Researcher: A lone tyrosine stands out among the aliphatic and polar side chains of this helical site. The target is the Mesangiospermae protein known as plant bHLH transcription factor ACT-like domain-containing protein, or possibly one domain of it.

Target sequence: MVSREHKKAGLREQLQLLRSVTHSNAVDKTSILGDAARYIEELKQKVVKLNQEIAHAQSAVKQTTMPKVTVQTLGTGFLIKVVSIKNMPGLLVSVLEAFEELGLHVLEARASCADSFRLEAVGGENQETYVDAHLVKEAVLQAIRKCSEQD

Starting 68-residue minibinder: NDEEVVFIVRKEARRILKILLKLLKLLRKLLKDDGDDELLLKVLKEAWDLLAEFADLDGFLMLLKKDD

Backbone model:
């Protein structure tokens, strides 16, 4: 008694709540569900746009205030990429000094140091290494940070 | 400015998340009573997929709540 009649009353109540939340004007279940699908798609478009807006805002802040450092492990060494919108005096030297402090030997390097700064370097390990890519990245970021603070 | 944009986005995302959670509750209740309804299953799946879009935002929103 209670379970079947209660479920029918609950089902109609839940369907009416669904109709209200989704702003449906439909009266039958199938149409209310169709309206709900359209409403959820509209919410999805809003969420996609919100995600894009917040990612753009965060990326714009990072692009103007922080250089981008990527470190990939290569068998016996690392590929280090540094990109900054703004070049500053001593930036290349500071990054190379950070490599030496870690015991990395620069095997190959390509740099562009004009208005912007771009460095791609391959660094080999010395024999004493528990140096991983994360440590290399943090050391380079710290060197860049200290260089900008000495202005 | 970017801080105002982030604040507005967070507020709107919280509104949408609350609506979505209410929708998920309603759809799951309806599914218990009519588990073979193909349209209902599709709508529930679409709502569930939208919740996945909040995965990173949900963690972000929880951090904001604890900044008090």
């Amino acid at each position: 008694m209670v379970s079947r009649e209660h479920k029918k009353a609950g089902l109609r109540e839940q369907l009416q709540l669904l109709r209200s939340v989704t702003h449906s004007n439909a009266v039958d279940k199938t149409s209310i569900l169709g309206d709900a699908a359209r409403y959820i798609e509209e919410l999805k478009q809003k969420v996609v746009k919100l995600n894009q807006e917040i990612a753009h805002a965060q990326s714009a802040v990072k692009q103007t205030t922080m250089p981008k450092v990527t470190v990939q492990t290569l068998g016996t060494g690392f590929l280090i990429k540094v990109v900054s919108i703004k070049n500053m005096p001593g930036l290349l030297v500071s990054v190379l000094e950070a490599f030496e402090e870690l015991g990395l030997h620069v095997l190959e390097a390509r740099a562009s140091c004009a208005d912007s700064f771009r460095l791609e370097a391959v660094g080999g390990e010395n024999q004493e290494t528990y140096v991983d890519a994360h440590l290399v990245k943090e050391a380079v970021l710290q060197a860049i940070r200290k260089c900008s603070e000495q202005d | 400015n970017d801080e105002e944009v982030v604040f507005i986005v967070r507020k709107e995302a919280r509104r949408i998340l609350k609506i979505l959670l209410k929708l998920l509750k309603l759809l799951r209740k309806l599914l218990k009573d009519d588990g073979d309804d193909e349209l209902l299953l599709k709508v529930l799946k679409e709502a569930w997929d939208l919740l996945a879009e909040f995965a990173d935002l949900d963690g972000f929103l929880m951090l904001l709540k604890k900044d008090d």

Modeller: Every structure here is computed rather than measured, as is every verdict on whether binding rises, falls or holds. Each variant carries substitutions in the binder and is compared with the template, the best design so far.

Researcher: What does V43T do in the binder's second helix?

Modeller: It ranks lower. Valine rests against target L33 and A37, whereas threonine meets A36 and A37. The pose shifts, and binder I16 loses target V47. A hydroxyl probably suits this nonpolar patch less than the methyl it replaces.

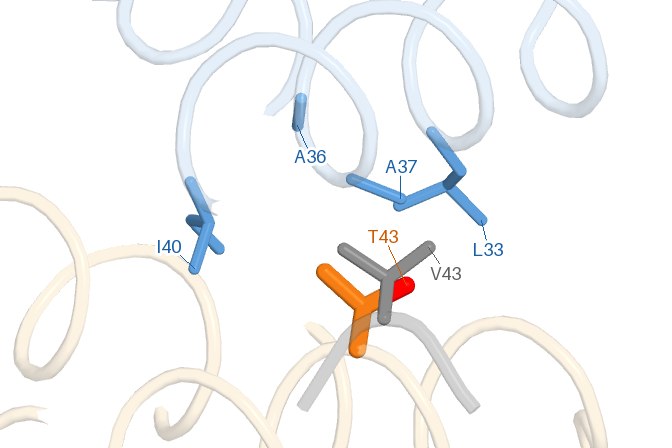
V43T with target L33, A36, A37 and I40, showing the old side chain in gray, the new one in orange and target residues in blue. Dashes in these pictures mark polar contacts in a single prediction; a bond that most other predictions lack is treated as absent in the text.

Researcher: And L26N with A47T?

Modeller: The pair is predicted to bind far worse, with no reliable pose. Binder L26, in the first helix, covers target L17 and L18, while A47, in the second, only grazes target I40. Both substitutions add polarity beside hydrocarbon, so either could be responsible.

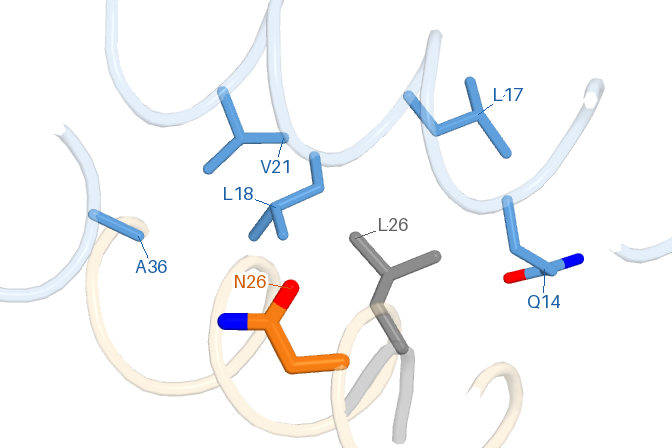
L26N with target Q14, L17, L18, V21 and A36.

Researcher: How about D33L and L40S?

Modeller: They are strongly disfavored by the calculation, which cannot place the binder with confidence. Binder D33 just brushes target K7 and L11, while L40 leans on target L33. Serine may give up that packing, though its effect is not isolated.

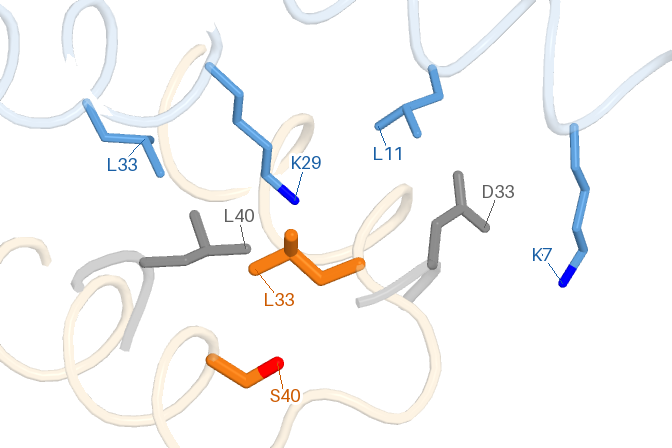
L40S and D33L with target K7, L11, K29 and L33.

Researcher: What about E12Q with L23K, both in the first helix?

Modeller: This variant ranks much lower, and its pose is uncertain. Binder E12 lies against target L50, and L23 against target V21 and the tyrosine, Y39. A charge in that hydrophobic contact is a plausible cause, but the glutamine may contribute.

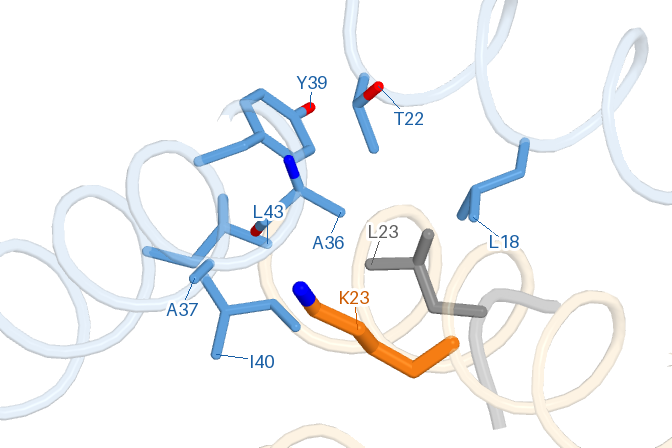
L23K with target L18, T22, A36, A37, Y39, I40 and L43.

Researcher: What happens with D37S, in the loop after that helix?

Modeller: It is expected to reduce affinity. Aspartate forms a salt bridge with target K29, whereas serine merely skims K29 and L33. Binder L30 gains contact with target L18, apparently too little to offset the lost charge pair.

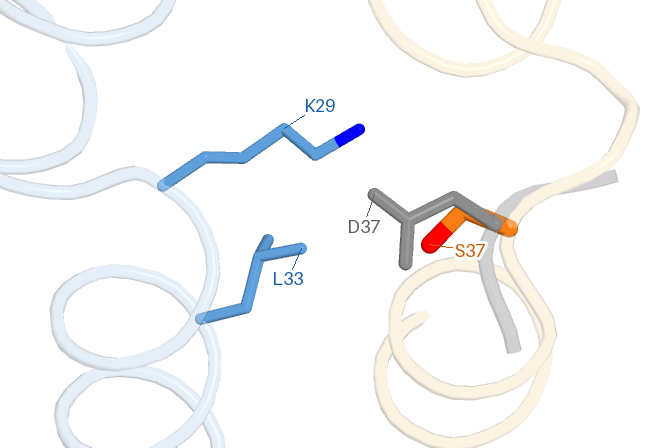
D37S with target K29 and L33.

Researcher: And L50M together with F54E?

Modeller: Predicted binding is much worse, and no dependable pose emerges. Binder L50, in the second helix, nestles against target L43, K44 and V47, and F54, in the following loop, also meets V47. The pair probably disrupts this shared hydrophobic cover.

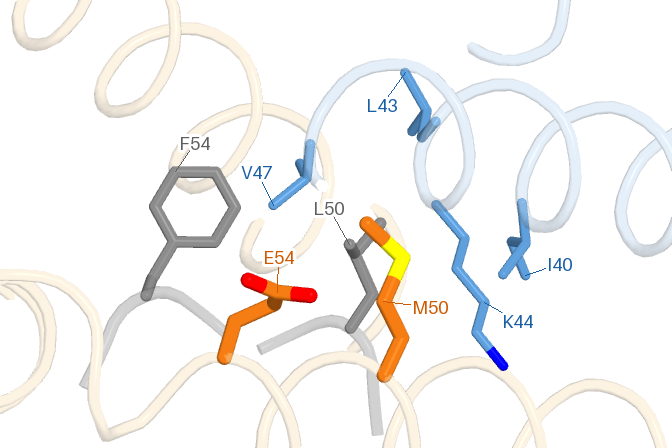
L50M and F54E with target I40, L43, K44 and V47.

Researcher: What does L30Q do in the first helix?

Modeller: It is expected to reduce affinity sharply, leaving the pose unresolved. Leucine sits among target L11, Q14 and L15. Glutamine is similar in size, so its polar amide is the likely problem between those leucines.

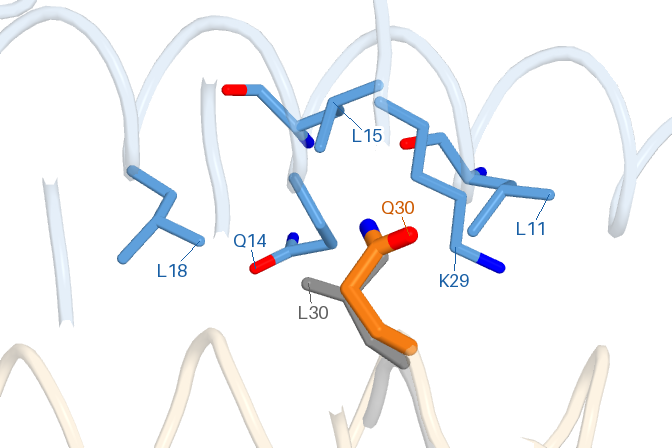
L30Q with target L11, Q14, L15, L18 and K29.

Researcher: How does V43K fare?

Modeller: The calculation disfavors it. Lysine trades valine's fit against target L33 and A37 for glancing contact with A37 and I40. As the pose shifts, binder I19 and L20 gain target L43, but binder L50 loses it and L39 loses target T30. A long, charged chain seems hard to accommodate here.

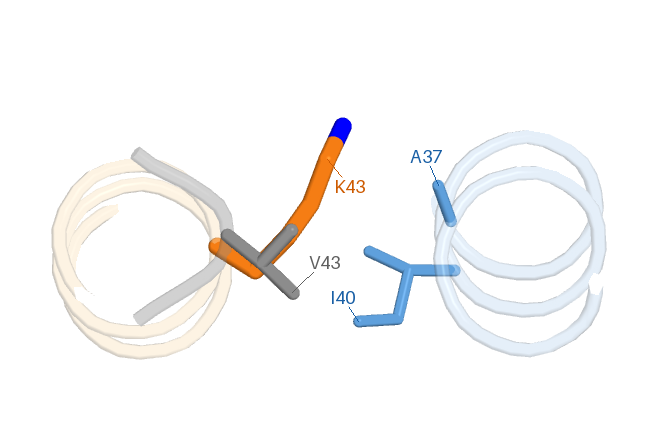
V43K with target A37 and I40.

Researcher: And D37E with L50R?

Modeller: Together they rank far lower, without a trustworthy pose. Glutamate retains the charge that pairs with target K29, while arginine would bring positive charge to target L43, K44 and V47. That makes arginine the likelier cause, though this variant cannot separate them.

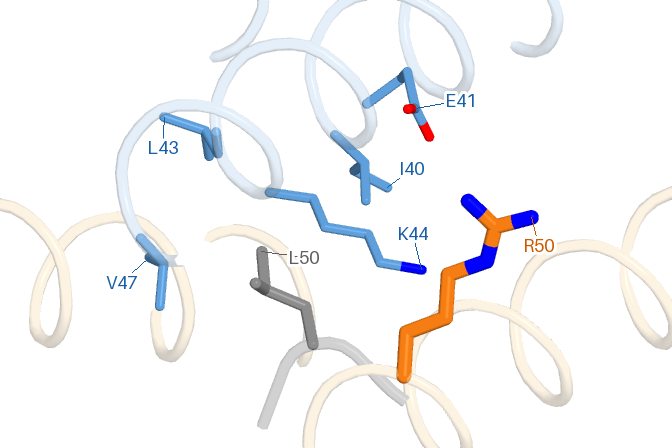
L50R with target I40, E41, L43, K44 and V47.

Researcher: What about V43M?

Modeller: It is predicted to bind much worse, with no convincing placement. Methionine is nonpolar but longer than valine. Alongside the threonine and lysine results, this suggests that the space by target L33 and A37 needs something both compact and hydrophobic.

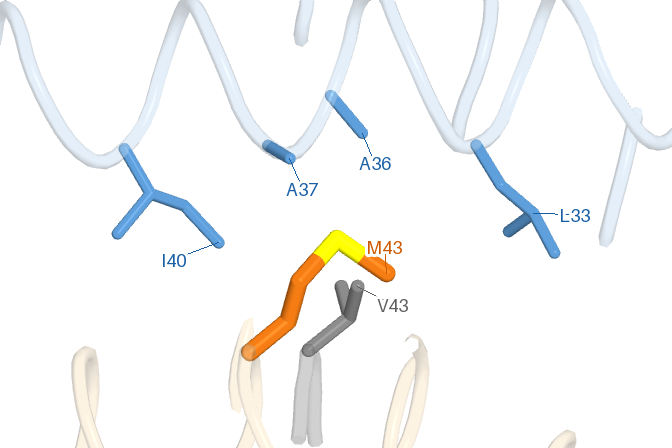
V43M with target L33, A36, A37 and I40.

Researcher: What do L26I and L30I do together?

Modeller: They are expected to enhance affinity, and this variant becomes the template. Binder I26 keeps target L17 and L18 and adds Q14, while I30 keeps target L11, Q14 and L15. Branching nearer the backbone may improve the fit while preserving hydrophobicity, but neither substitution can be credited alone.

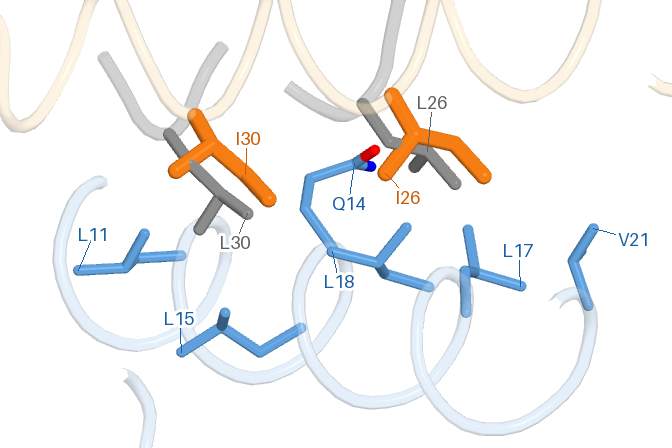
L30I and L26I with target L11, Q14, L15, L17, L18 and V21.

Researcher: How about D37E with F54Y?

Modeller: That ranks below the new template. Glutamate preserves the salt bridge to target K29 but not aspartate's close packing, and tyrosine hardly reaches target V47, which phenylalanine covers. The pose shifts, and binder L64 gains target Q58. Either loosened contact could explain the decline.

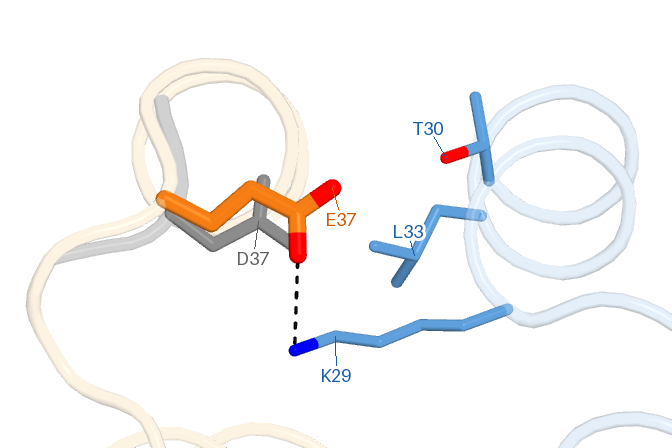
D37E with target K29, T30 and L33.

Researcher: And L23Y with L40D?

Modeller: The calculation heavily disfavors them and settles on no clear pose. Tyrosine may crowd target V21 and Y39, where leucine fits, and aspartate would put a charge against target L33. Their separate effects are unknown.

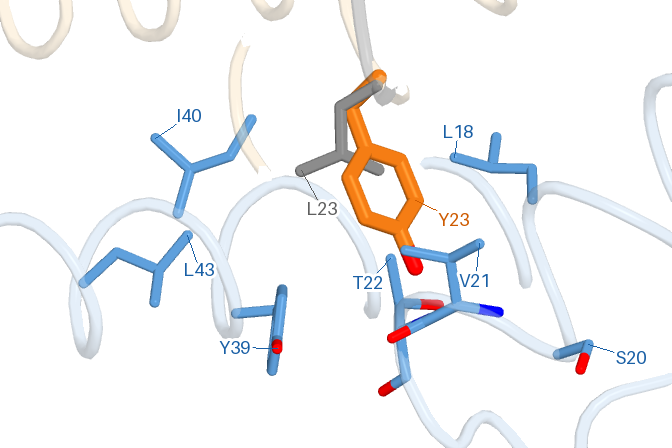
L23Y with target L18, S20, V21, T22, Y39, I40 and L43.

Researcher: What does I16R do in the first helix?

Modeller: It is predicted to bind far worse. Isoleucine contacts target L43, K46 and V47. Arginine keeps L43 and K46 but loses V47 and brings its positive charge near that of K46, so repulsion probably compounds the poorer packing.

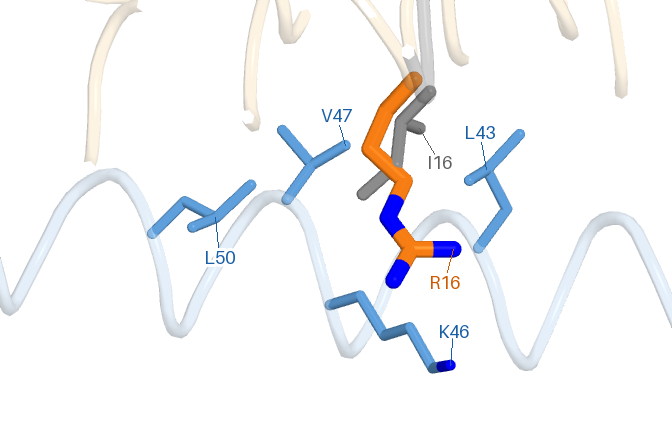
I16R with target L43, K46, V47 and L50.

Researcher: And A13L, one turn earlier?

Modeller: It is favored by the calculation and joins the template. Alanine scarcely reaches target L50, whereas leucine settles against both V47 and L50, probably filling spare hydrophobic space. Elsewhere, binder E53 gains a backbone hydrogen bond to target N51, while binder L57 loses contact with that residue.

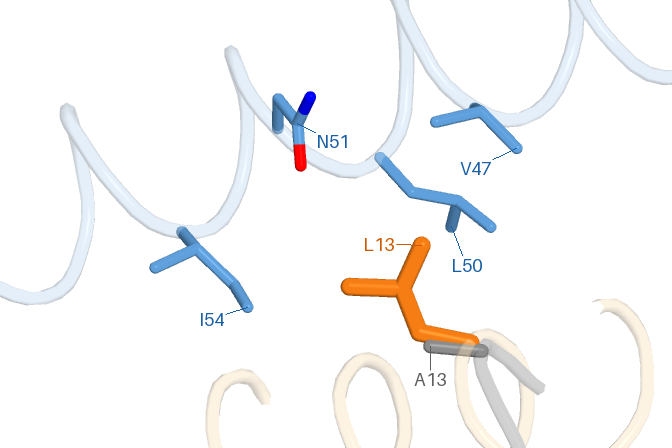
A13L with target V47, L50, N51 and I54.

Researcher: What about R10W, another turn back?

Modeller: It ranks lower. Arginine and tryptophan both make only marginal contact with target I54, and binder D33 gains target L11. These contacts do not explain the drop.

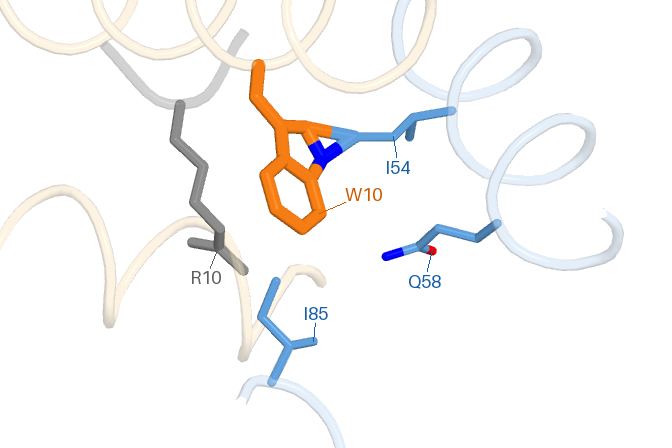
R10W with target I54, Q58 and I85.

Researcher: And L63A, in the third helix?

Modeller: Predicted affinity is essentially unchanged, so the template stays. Neither side chain has a consistent contact with the target, which fits the neutral result.

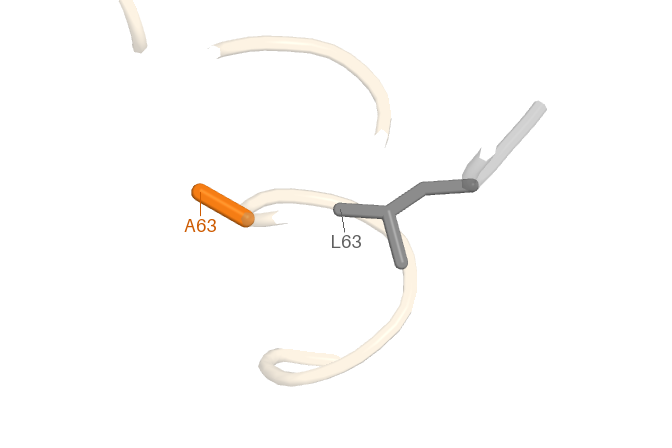
L63A, with no target residue close enough to be drawn.

Researcher: Which design is best overall?

Modeller: The one carrying A13L, L26I and L30I. It ranks far above the start, and its interface is predicted with confidence.

Final sequence: NDEEVVFIVRKELRRILKILLKLLKILRKILKDDGDDELLLKVLKEAWDLLAEFADLDGFLMLLKKDD

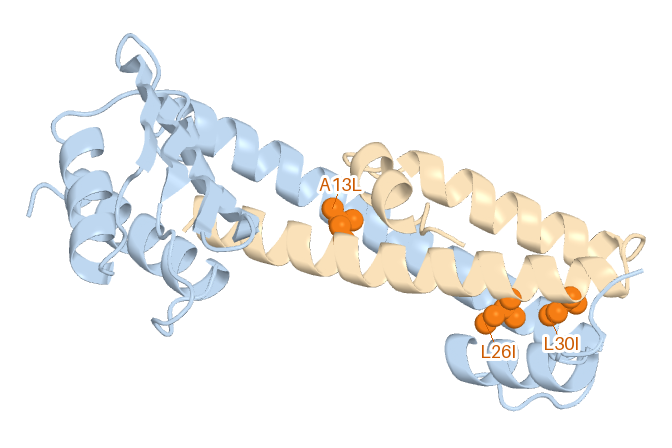
The final complex, with the target pale blue, the binder pale orange and the side chains that differ from the start as orange spheres.

Researcher: What does this target want from a binder?

Modeller: The predictions favor a long, closely fitted hydrophobic face. On the binder's first helix, L13 and I16 cover the target around L43, V47 and L50, L23 meets target V21 and Y39, and I26 and I30 cover the target's leucines from L11 to L18. Binder position 43 does best with compact valine, and D37 supplies a negative charge for target K29. Binder L40, L50 and F54 complete the nonpolar face, although the evidence for them, as for positions 23 and 26, comes from paired substitutions.

The calculation disfavors polar or charged groups within that face, positive charge beside target K46, longer side chains at binder position 43, and removal of the charge at binder position 37. Extra hydrophobic bulk is favored where it gains close contact, as at position 13, but not at position 10, where it adds none.